A methionine sat in the middle of a largely helical face on the target, a DUF2849 domain-containing protein from Erysipelotrichaceae. Across that face lay a 70-residue minibinder.

Target sequence: MKLFEVGKEYFIGNAAYTVVKRTAKTVTLKHYGETKRYSVKAWPCGEVVLTDGTTLYASHDEAWQKRIAEREMQEEAAAAAYRSAGEAADARQFQRLLDCGIAPNAAIAVMNEMRESISICG

Starting binder: SSMDRAKLVIRFQRAGEPEPKIAAVNLEGLGLTDEEAEKVAVQLMQMVLNRFDVTRISHRFIPADEPADA

Structure prediction before any mutation:
């Protein structure tokens, strides 16, 4: 079970909360220069604090934040590679239309409509 | 030429799917001859064949006022 530890940072998105003090039932958190005391709750996954409209988890420490950031980078790299492969295939098809003697503006219009039309086919 | 062939409709059957699919492209205003329109159809059918596992494919041209799914 993860506990809030004095001197460590915990995250909601990119917002860091630093534990400056704790008692058995409370933690004092510093966030954007403001310090507030919160009641700690023990959930099955670890300690939590209910901030103004958002839950701060003791499990969302610096190591967790780094893992999330790395995962997001990997997902974006995969999406970019997928888009690049699709762009290359579209470029080859466009060139085949030009090689058939189709005027460039007509080839562009055809490619745009076809791409849109087949995207809804699954 | 032109008004009788306002839209290109490609009908195709994907492997393992019970319903055929339709892709439609508006050709109005592009200035294509009938020969150019047929070349476009061939190339766009090739896009379908490259993208999907297709068991049947056909194409037809229809006038602007005809529905693609008729």
């Amino acid at each position: 079970m993860k506990l809030f530890e004095v001197g460590k940072e915990y995250f909601i998105g990119n917002a860091a909360y630093t534990v400056v003090k704790r008692t058995a039932k409370t933690v004092t958190l510093k966030h954007y220069g403001e310090t507030k005391r919160y009641s700690v709750k023990a959930w099955p996954c670890g300690e939590v604090v209910l901030t103004d409209g958002t839950t701060l988890y003791a499990s969302h420490d610096e190591a967790w934040q780094k893992r999330i950031a790395e995962r997001e980078m990997q997902e974006e790299a995969a999406a970019a590679a997928y888009r690049s492969a699709g762009e290359a295939a579209d470029a080859r098809q466009f060139q085949r239309l030009l090689d058939c003697g189709i005027a460039p503006n007509a080839a562009i219009a055809v490619m745009n409509e076809m791409r849109e039309s087949i995207s809804i086919c699954g | 030429s032109s008004m009788d062939r306002a839209k290109l409709v490609i009908r195709f059957q994907r492997a393992g799917e019970p319903e055929p699919k339709i892709a439609a492209v508006n050709l109005e205003g592009l200035g294509l001859t009938d020969e150019e329109a047929e070349k476009v159809a061939v190339q766009l059918m090739q896009m379908v064949l490259n993208r999907f596992d297709v068991t049947r494919i056909s194409h037809r041209f229809i006038p602007a006022d005809e529905p693609a799914d008729a």

The methionine was M114, and the site around it ran from Y82 to G122, so any residue numbered above 70 belongs to the target. The binder presented its first helix, two strands and connecting loops. Every structure and binding effect described here was computed, and none was measured. Each mutant was built on the best design so far, called the template, and compared with it.

The first mutant combined F12H, N26D and L27A. The binder's F12, on the first strand, had rested on the target's C121, while N26 on the second strand made a backbone hydrogen bond to E113 and loop residue L27 grazed V110. The variant showed greatly reduced predicted binding. It could not be placed reliably on the target, so its contacts were unknown. Putting an acid near E113 and removing hydrophobic bulk were both plausible causes.

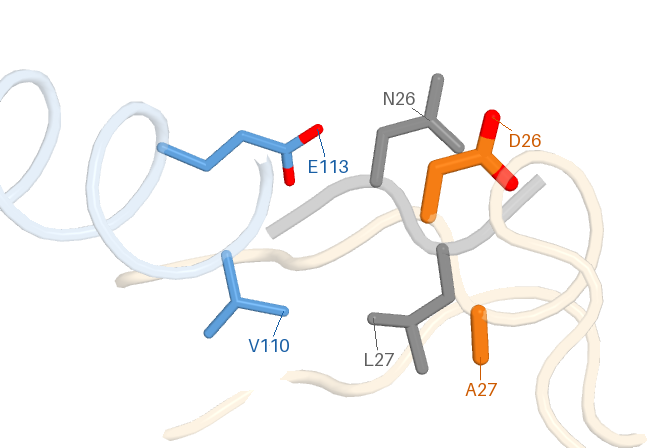
N26D and L27A near V110 and E113, with old side chains in gray, new ones in orange and target residues in blue. These views use one predicted model apiece and draw its polar contacts as dashes; the text goes by what most predictions agree on, which may be fewer bonds.

The next mutant carried R14W, Q43E and M47S. R14 had hydrogen-bonded to the backbone of the target's C121. On the binder's helix, Q43 had bonded to Q93 and touched L97 and C100, and M47 had lain against Q93, M111 and M114. This set was flagged for a possible large affinity loss. W14 found no lasting contact and S47 only brushed Q93, although E43 formed a salt bridge with R96. The new charge pair probably could not make up for the lost packing and hydrogen bonds.

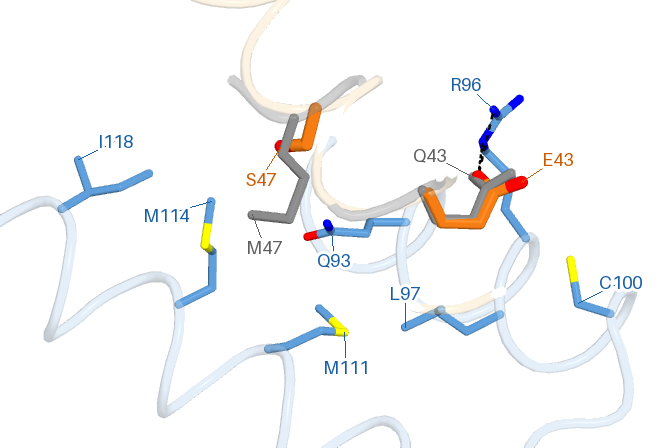
Q43E and M47S with the target's Q93, R96, L97, M111 and M114.

F12M, L27V and R51S altered the binder residues that met C121, V110 and I118, respectively. The mutant was classified as strongly affinity-reducing in the model. No dependable arrangement of the complex emerged. All three side chains had become smaller, which may have weakened the interface or the binder's own fold.

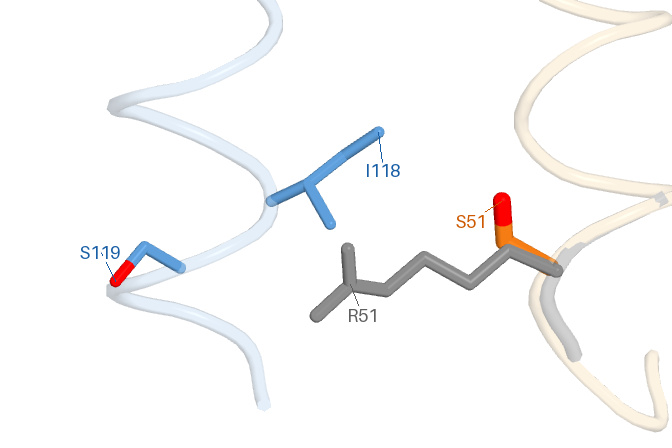
R51S beside the target's I118 and S119.

K21R and A23V changed second-strand residues that touched the target's C121 and M114, and L30F changed a loop residue lying on A106 and A109. Predicted binding of this variant was much weaker. Yet R21 bonded to the backbone of C121, V23 reached M114 and S117, and F30 kept the leucine's partners. On the binder's helix, V40 lost V110 and Q43 lost C100, but the contacts did not explain so large a drop.

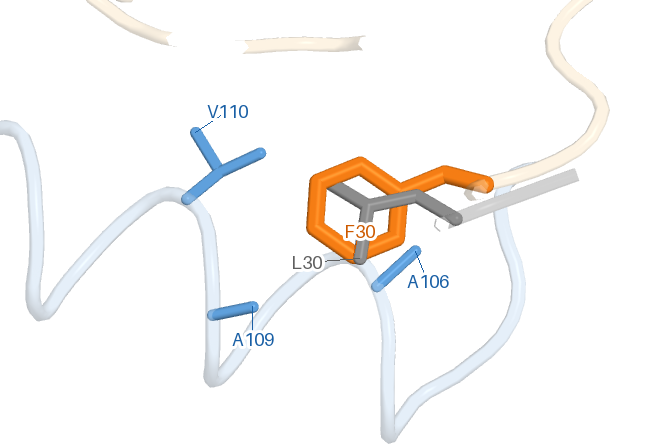
L30F with the target's A106, A109 and V110.

R14L, Q43Y and V48T came next. R14 and Q43 had supplied hydrogen bonds to the target's C121 and Q93, and the helical V48 had lightly touched M114 and I118. The calculation flagged a possible severe loss of affinity. The binder's position was too uncertain to read contacts from, so none of the three replacements could be singled out.

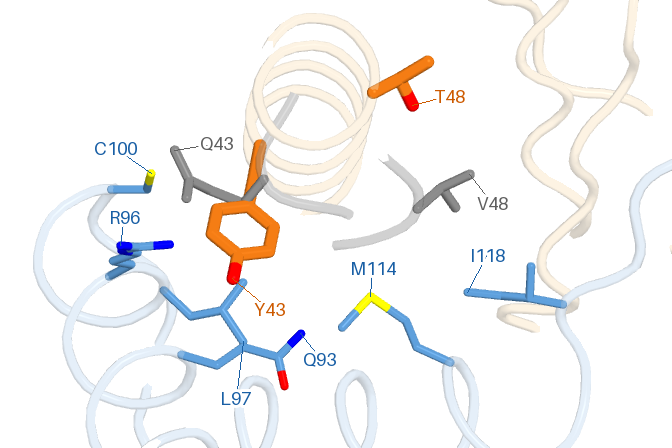
Q43Y and V48T with the target's Q93, L97, M114 and I118.

I10G removed a first-strand side chain that only skimmed the target's M114. It was classed as affinity-reducing by prediction. G10 made no stable contact, and the binder's A23 lost M114 while V40 lost I102. Isoleucine favors strands and glycine makes them flexible, so this position may have mattered chiefly by supporting its neighbors.

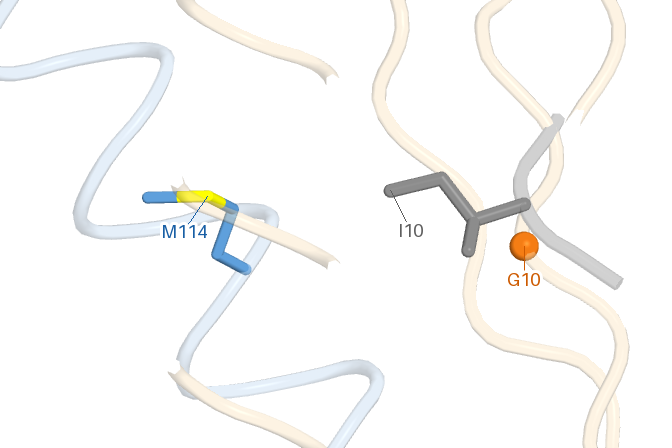
I10G beside the target's M114.

E36Q exchanged an acid for an amide on the binder's helix, where E36 had leaned on the target's I102. The variant showed improved predicted binding and became the template. Q36 kept I102 and added a hydrogen bond to the backbone of G101, while the binder's V40 traded V110 for L97 and C100. The likely reason was that an amide can donate a hydrogen bond to an exposed loop carbonyl, which a charged carboxylate cannot.

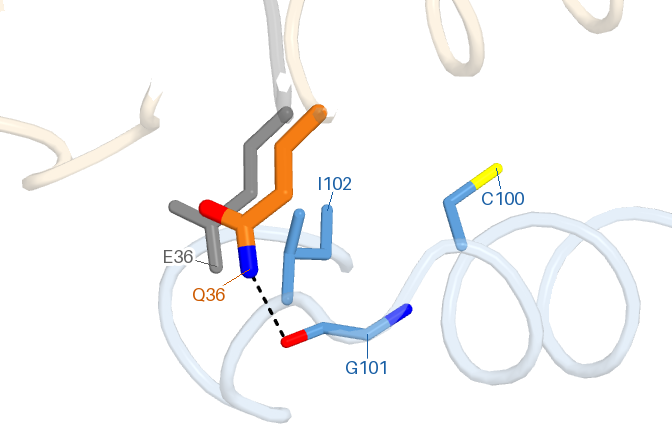
E36Q with the target's C100, G101 and I102.

On this template, L30Y, Q43V and L44F were made together. L30 had touched the target's A106, Q43 had touched R96 and L97, and L44 had touched V110 and M114. The combination was flagged as probably making no difference to affinity, and the template stayed. Y30 spread over A106, A109 and V110 and bonded to E113. V43 met Q93 and L97, and F44 met M114 and I118, while the binder's second strand lost some packing. Gains and losses may have canceled.

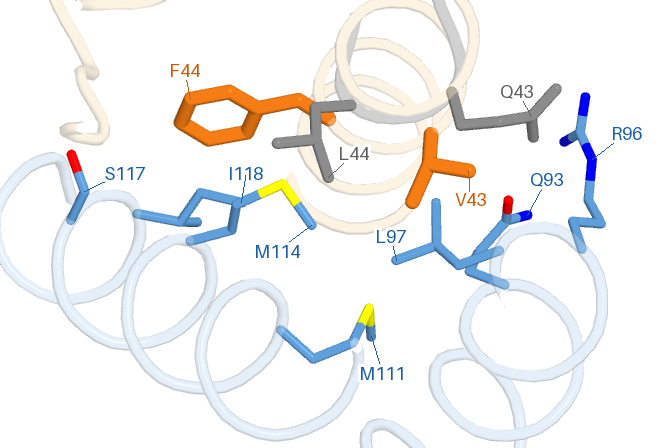
Q43V and L44F with the target's Q93, L97, M114 and I118.

L44F was then made alone, replacing the leucine that sat on V110 and M114. Its computed classification was strongly affinity-reducing. The ring again reached M114 and I118, but the binder's K21, A23 and V25 lost C121, M114 and V110, respectively. The bulkier side chain seemed to displace the second strand. The same contacts had gone in the triple mutant, so something there presumably compensated.

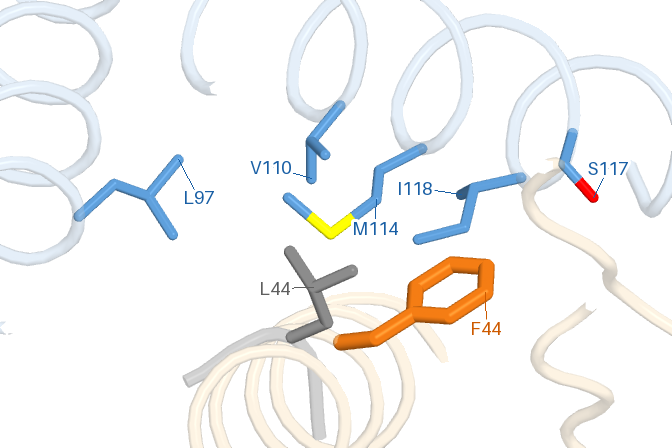
L44F among the target's V110, M114, S117 and I118.

Q43V was also made alone, shortening the side chain that lay along the target's R96 and L97. This variant showed reduced binding in the prediction. V43 touched Q93 and L97 but not R96, and the binder's V40 lost C100. Valine's short reach and poor fit to helices may have contributed. Since both single replacements were unfavorable, L30Y was the likeliest source of compensation in the triple mutant.

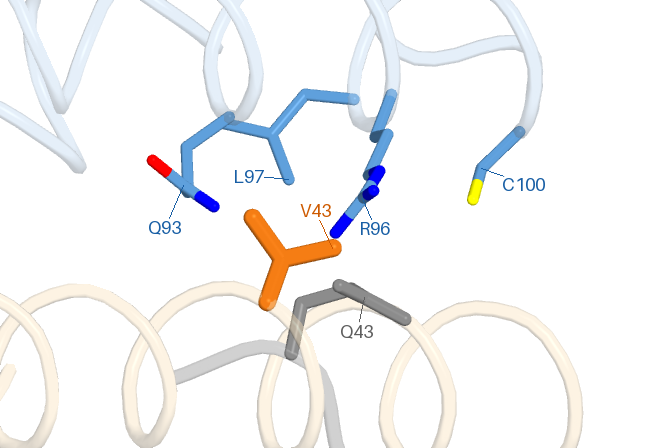
Q43V with the target's Q93, R96, L97 and C100.

V40A trimmed a helical residue that nestled against the target's L97, C100 and I102. It drew a flag for possible affinity loss. A40 made only faint contact with L97 and I102. In this template, valine's additional carbons apparently filled a hydrophobic space that nothing else covered.

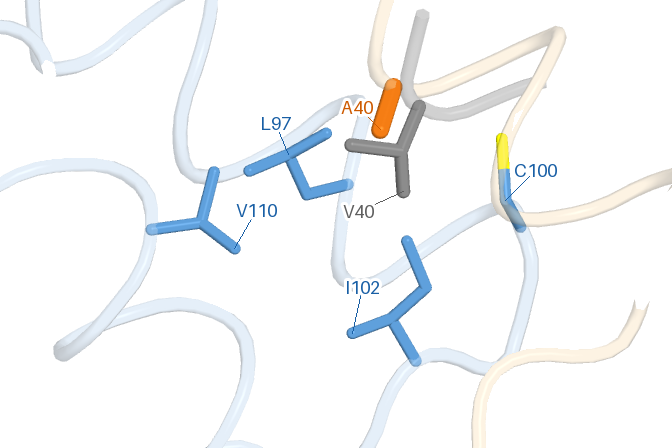
V40A with the target's L97, C100, I102 and V110.

Another mutant joined F12L, I22R and L44Y. F12 had rested on the target's C121, I22 on the second strand had grazed S117 and C121, and L44 had covered V110 and M114. The model classified it as affinity-reducing. L12 retained C121, R22 brushed I120, and Y44 touched M114 and I118 and bonded to S117 and the I118 backbone. However, A23 and V25 both lost M114, and V25 lost V110. A ring at position 44 may again have crowded the strand, though the other replacements shared suspicion.

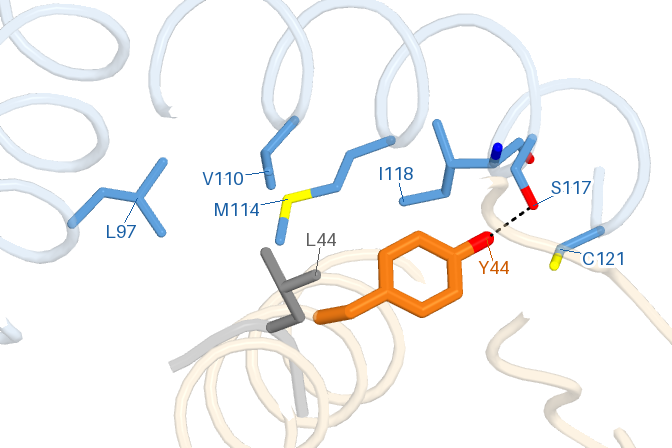
L44Y with the target's V110, M114, S117 and I118.

R14K and K21R swapped the binder's basic residues next to C121, and M47R replaced the methionine lying on Q93, M111 and M114. The variant showed weaker computed binding. K14 kept the backbone hydrogen bond, while R21 only skimmed I120 and C121. R47 formed a salt bridge with D90, bonded to Q93 and touched I118, but it left both target methionines. Those polar gains may have been a poor trade for hydrophobic cover.

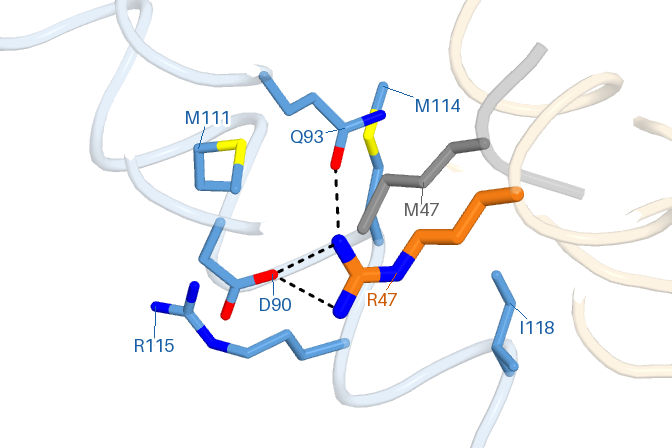
M47R with the target's D90, Q93, M111, M114 and I118.

M47A cut back the same contact with Q93, M111 and M114, with no other replacement. The flag was a possible large affinity loss. A47 scarcely reached Q93, and the binder's Q43 lost L97. Together with the serine and arginine mutants, this suggested that the target's methionines needed a long, flexible, nonpolar partner.

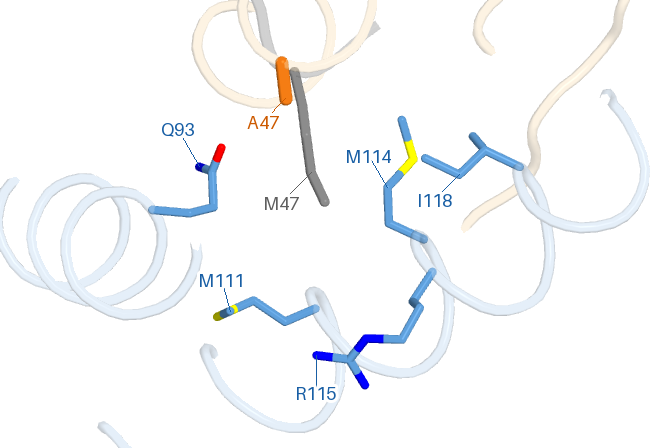
M47A with the target's Q93, M111, M114, R115 and I118.

F12A removed the first-strand ring that rested on the target's C121. The predicted class was strongly affinity-reducing. A12 held no consistent contact. The ring probably anchored this end of the interface and may also have braced the binder's fold, consistent with the poorer predictions for every earlier mutant that replaced it.

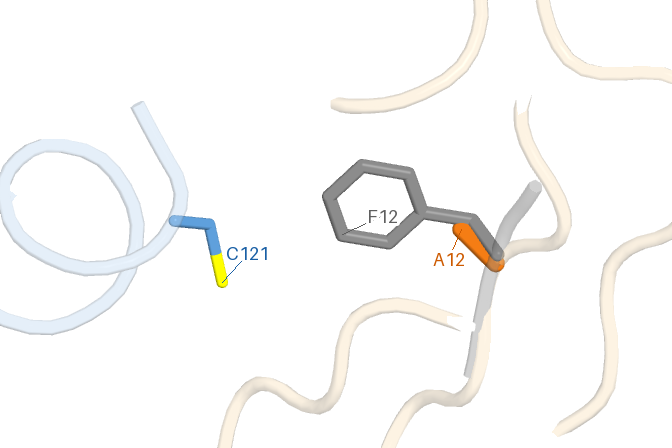
F12A beside the target's C121.

L30Y and L32F enlarged loop residues that touched the target's A106 and I102, and K39T shortened a helical residue next to C100. The variant showed improved binding in the model and became the template. Y30 covered A106, A109 and V110, F32 covered I102, A106 and V110, and T39 kept C100. Q36 gained a bond to the C100 backbone, while V40 lost C100 and I102. Broad rings plausibly suited a patch lined with small hydrophobic side chains, but the credit belonged to the three replacements jointly.

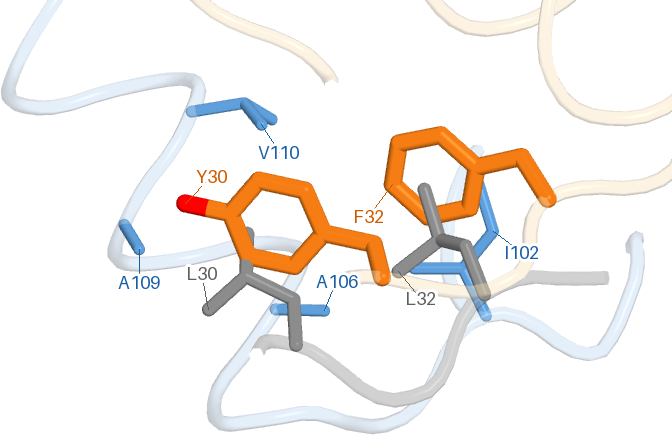
L30Y and L32F with the target's I102, A106, A109 and V110.

V40A was repeated on the new template, where V40 only grazed L97, I102 and V110. This time it was flagged as probably neutral for affinity, and it was not kept. A40 still brushed L97 and I102. The loop's rings had apparently taken over nearby packing, showing how the effect of a replacement can depend on its neighbors.

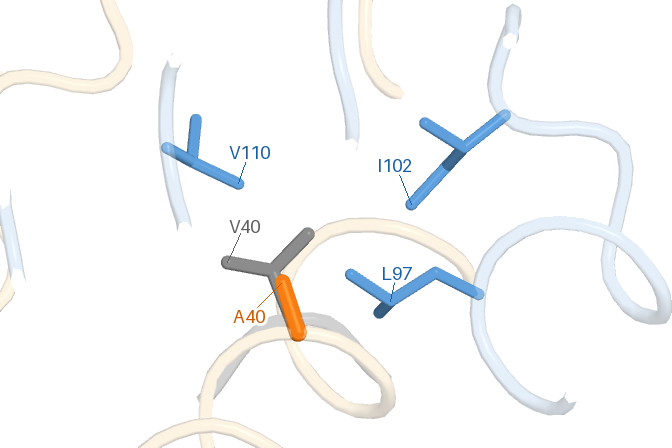
V40A with the target's L97, I102 and V110.

I10Y, T39F and L44M followed. The binder's I10 and L44 had both touched M114, and T39 had touched C100. The mutant was computed to be affinity-reducing. F39 reached R96 and C100 and M44 reached M114 and I118, but Y10 had no persistent partner. On the second strand, A23 lost M114, V25 lost V110 and A24 lost its backbone bond to S117. Disturbance of that strand was a likely cause, though it could not be assigned to one replacement.

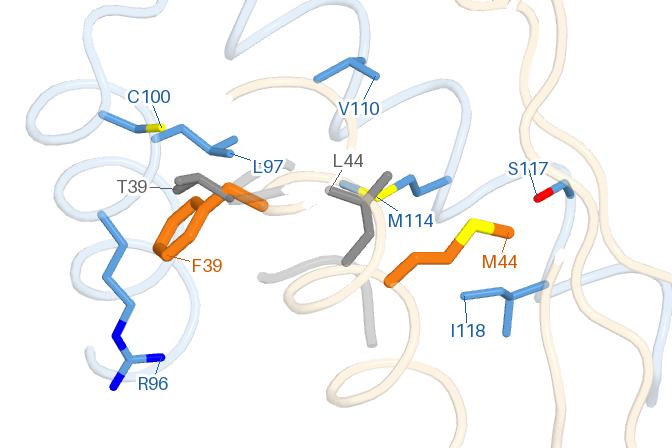
T39F and L44M with the target's R96, C100, M114 and I118.

I22V, Q43V and L44F were then combined. I22 had skimmed the target's S117, Q43 had lain along Q93, R96 and L97, and L44 had touched M114. The variant showed essentially unchanged predicted binding, and the template stayed. V22 grazed C121, V43 added M114 and F44 added I118. A23 and V25 again lost packing, while Y30 bonded to E113 and the V110 backbone. Q43V and L44F had thus been tolerated together in both mutants containing Y30, perhaps because the tyrosine offset the strand's losses.

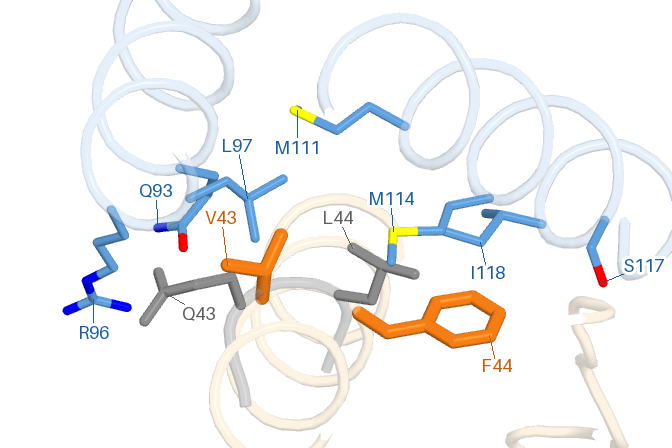
Q43V and L44F with the target's Q93, R96, L97, M114 and I118.

The best design overall carried L30Y, L32F, E36Q and K39T. Its predicted binding was far better than that of the starting binder, and its interface was modelled with confidence.

Final binder: SSMDRAKLVIRFQRAGEPEPKIAAVNLEGYGFTDEQAETVAVQLMQMVLNRFDVTRISHRFIPADEPADA

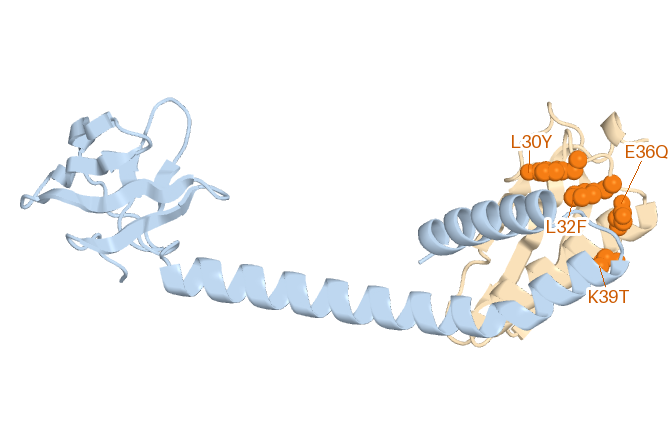
The whole final complex, with the target in pale blue, the binder in pale orange and the side chains that differ from the start as orange spheres.

For this target, the predictions favored hydrophobic cover around M114 with polar contacts at its margins. The clearest preferences were a long nonpolar side chain at binder position 47, against M111 and M114, and phenylalanine at 12, against C121. Isoleucine at 10 and leucine at 44 accompanied a well-seated second strand, with A23 and V25 on M114 and the backbone of A24 and N26 bonded to S117 and E113.

Near the target's loop, the predictions favored an amide at 36 for the backbone of C100 and G101. They also favored rings at 30 and 32 over I102, A106, A109 and V110, as a set with threonine at 39. Position 40 needed valine's bulk before that set arrived and tolerated alanine afterward. Glutamine remained the preferred residue at 43, along Q93, R96 and L97. The binder's N50, R51 and F52 completed the far end around Y82, D90 and I118, although none was tested alone.

The predictions argued against shrinking 12 or 47, placing glycine at 10, and introducing a ring at 44 or valine at 43 without compensation nearby. A new salt bridge or hydrogen bond did not rescue the predicted binding of mutants that also gave up packing on M114.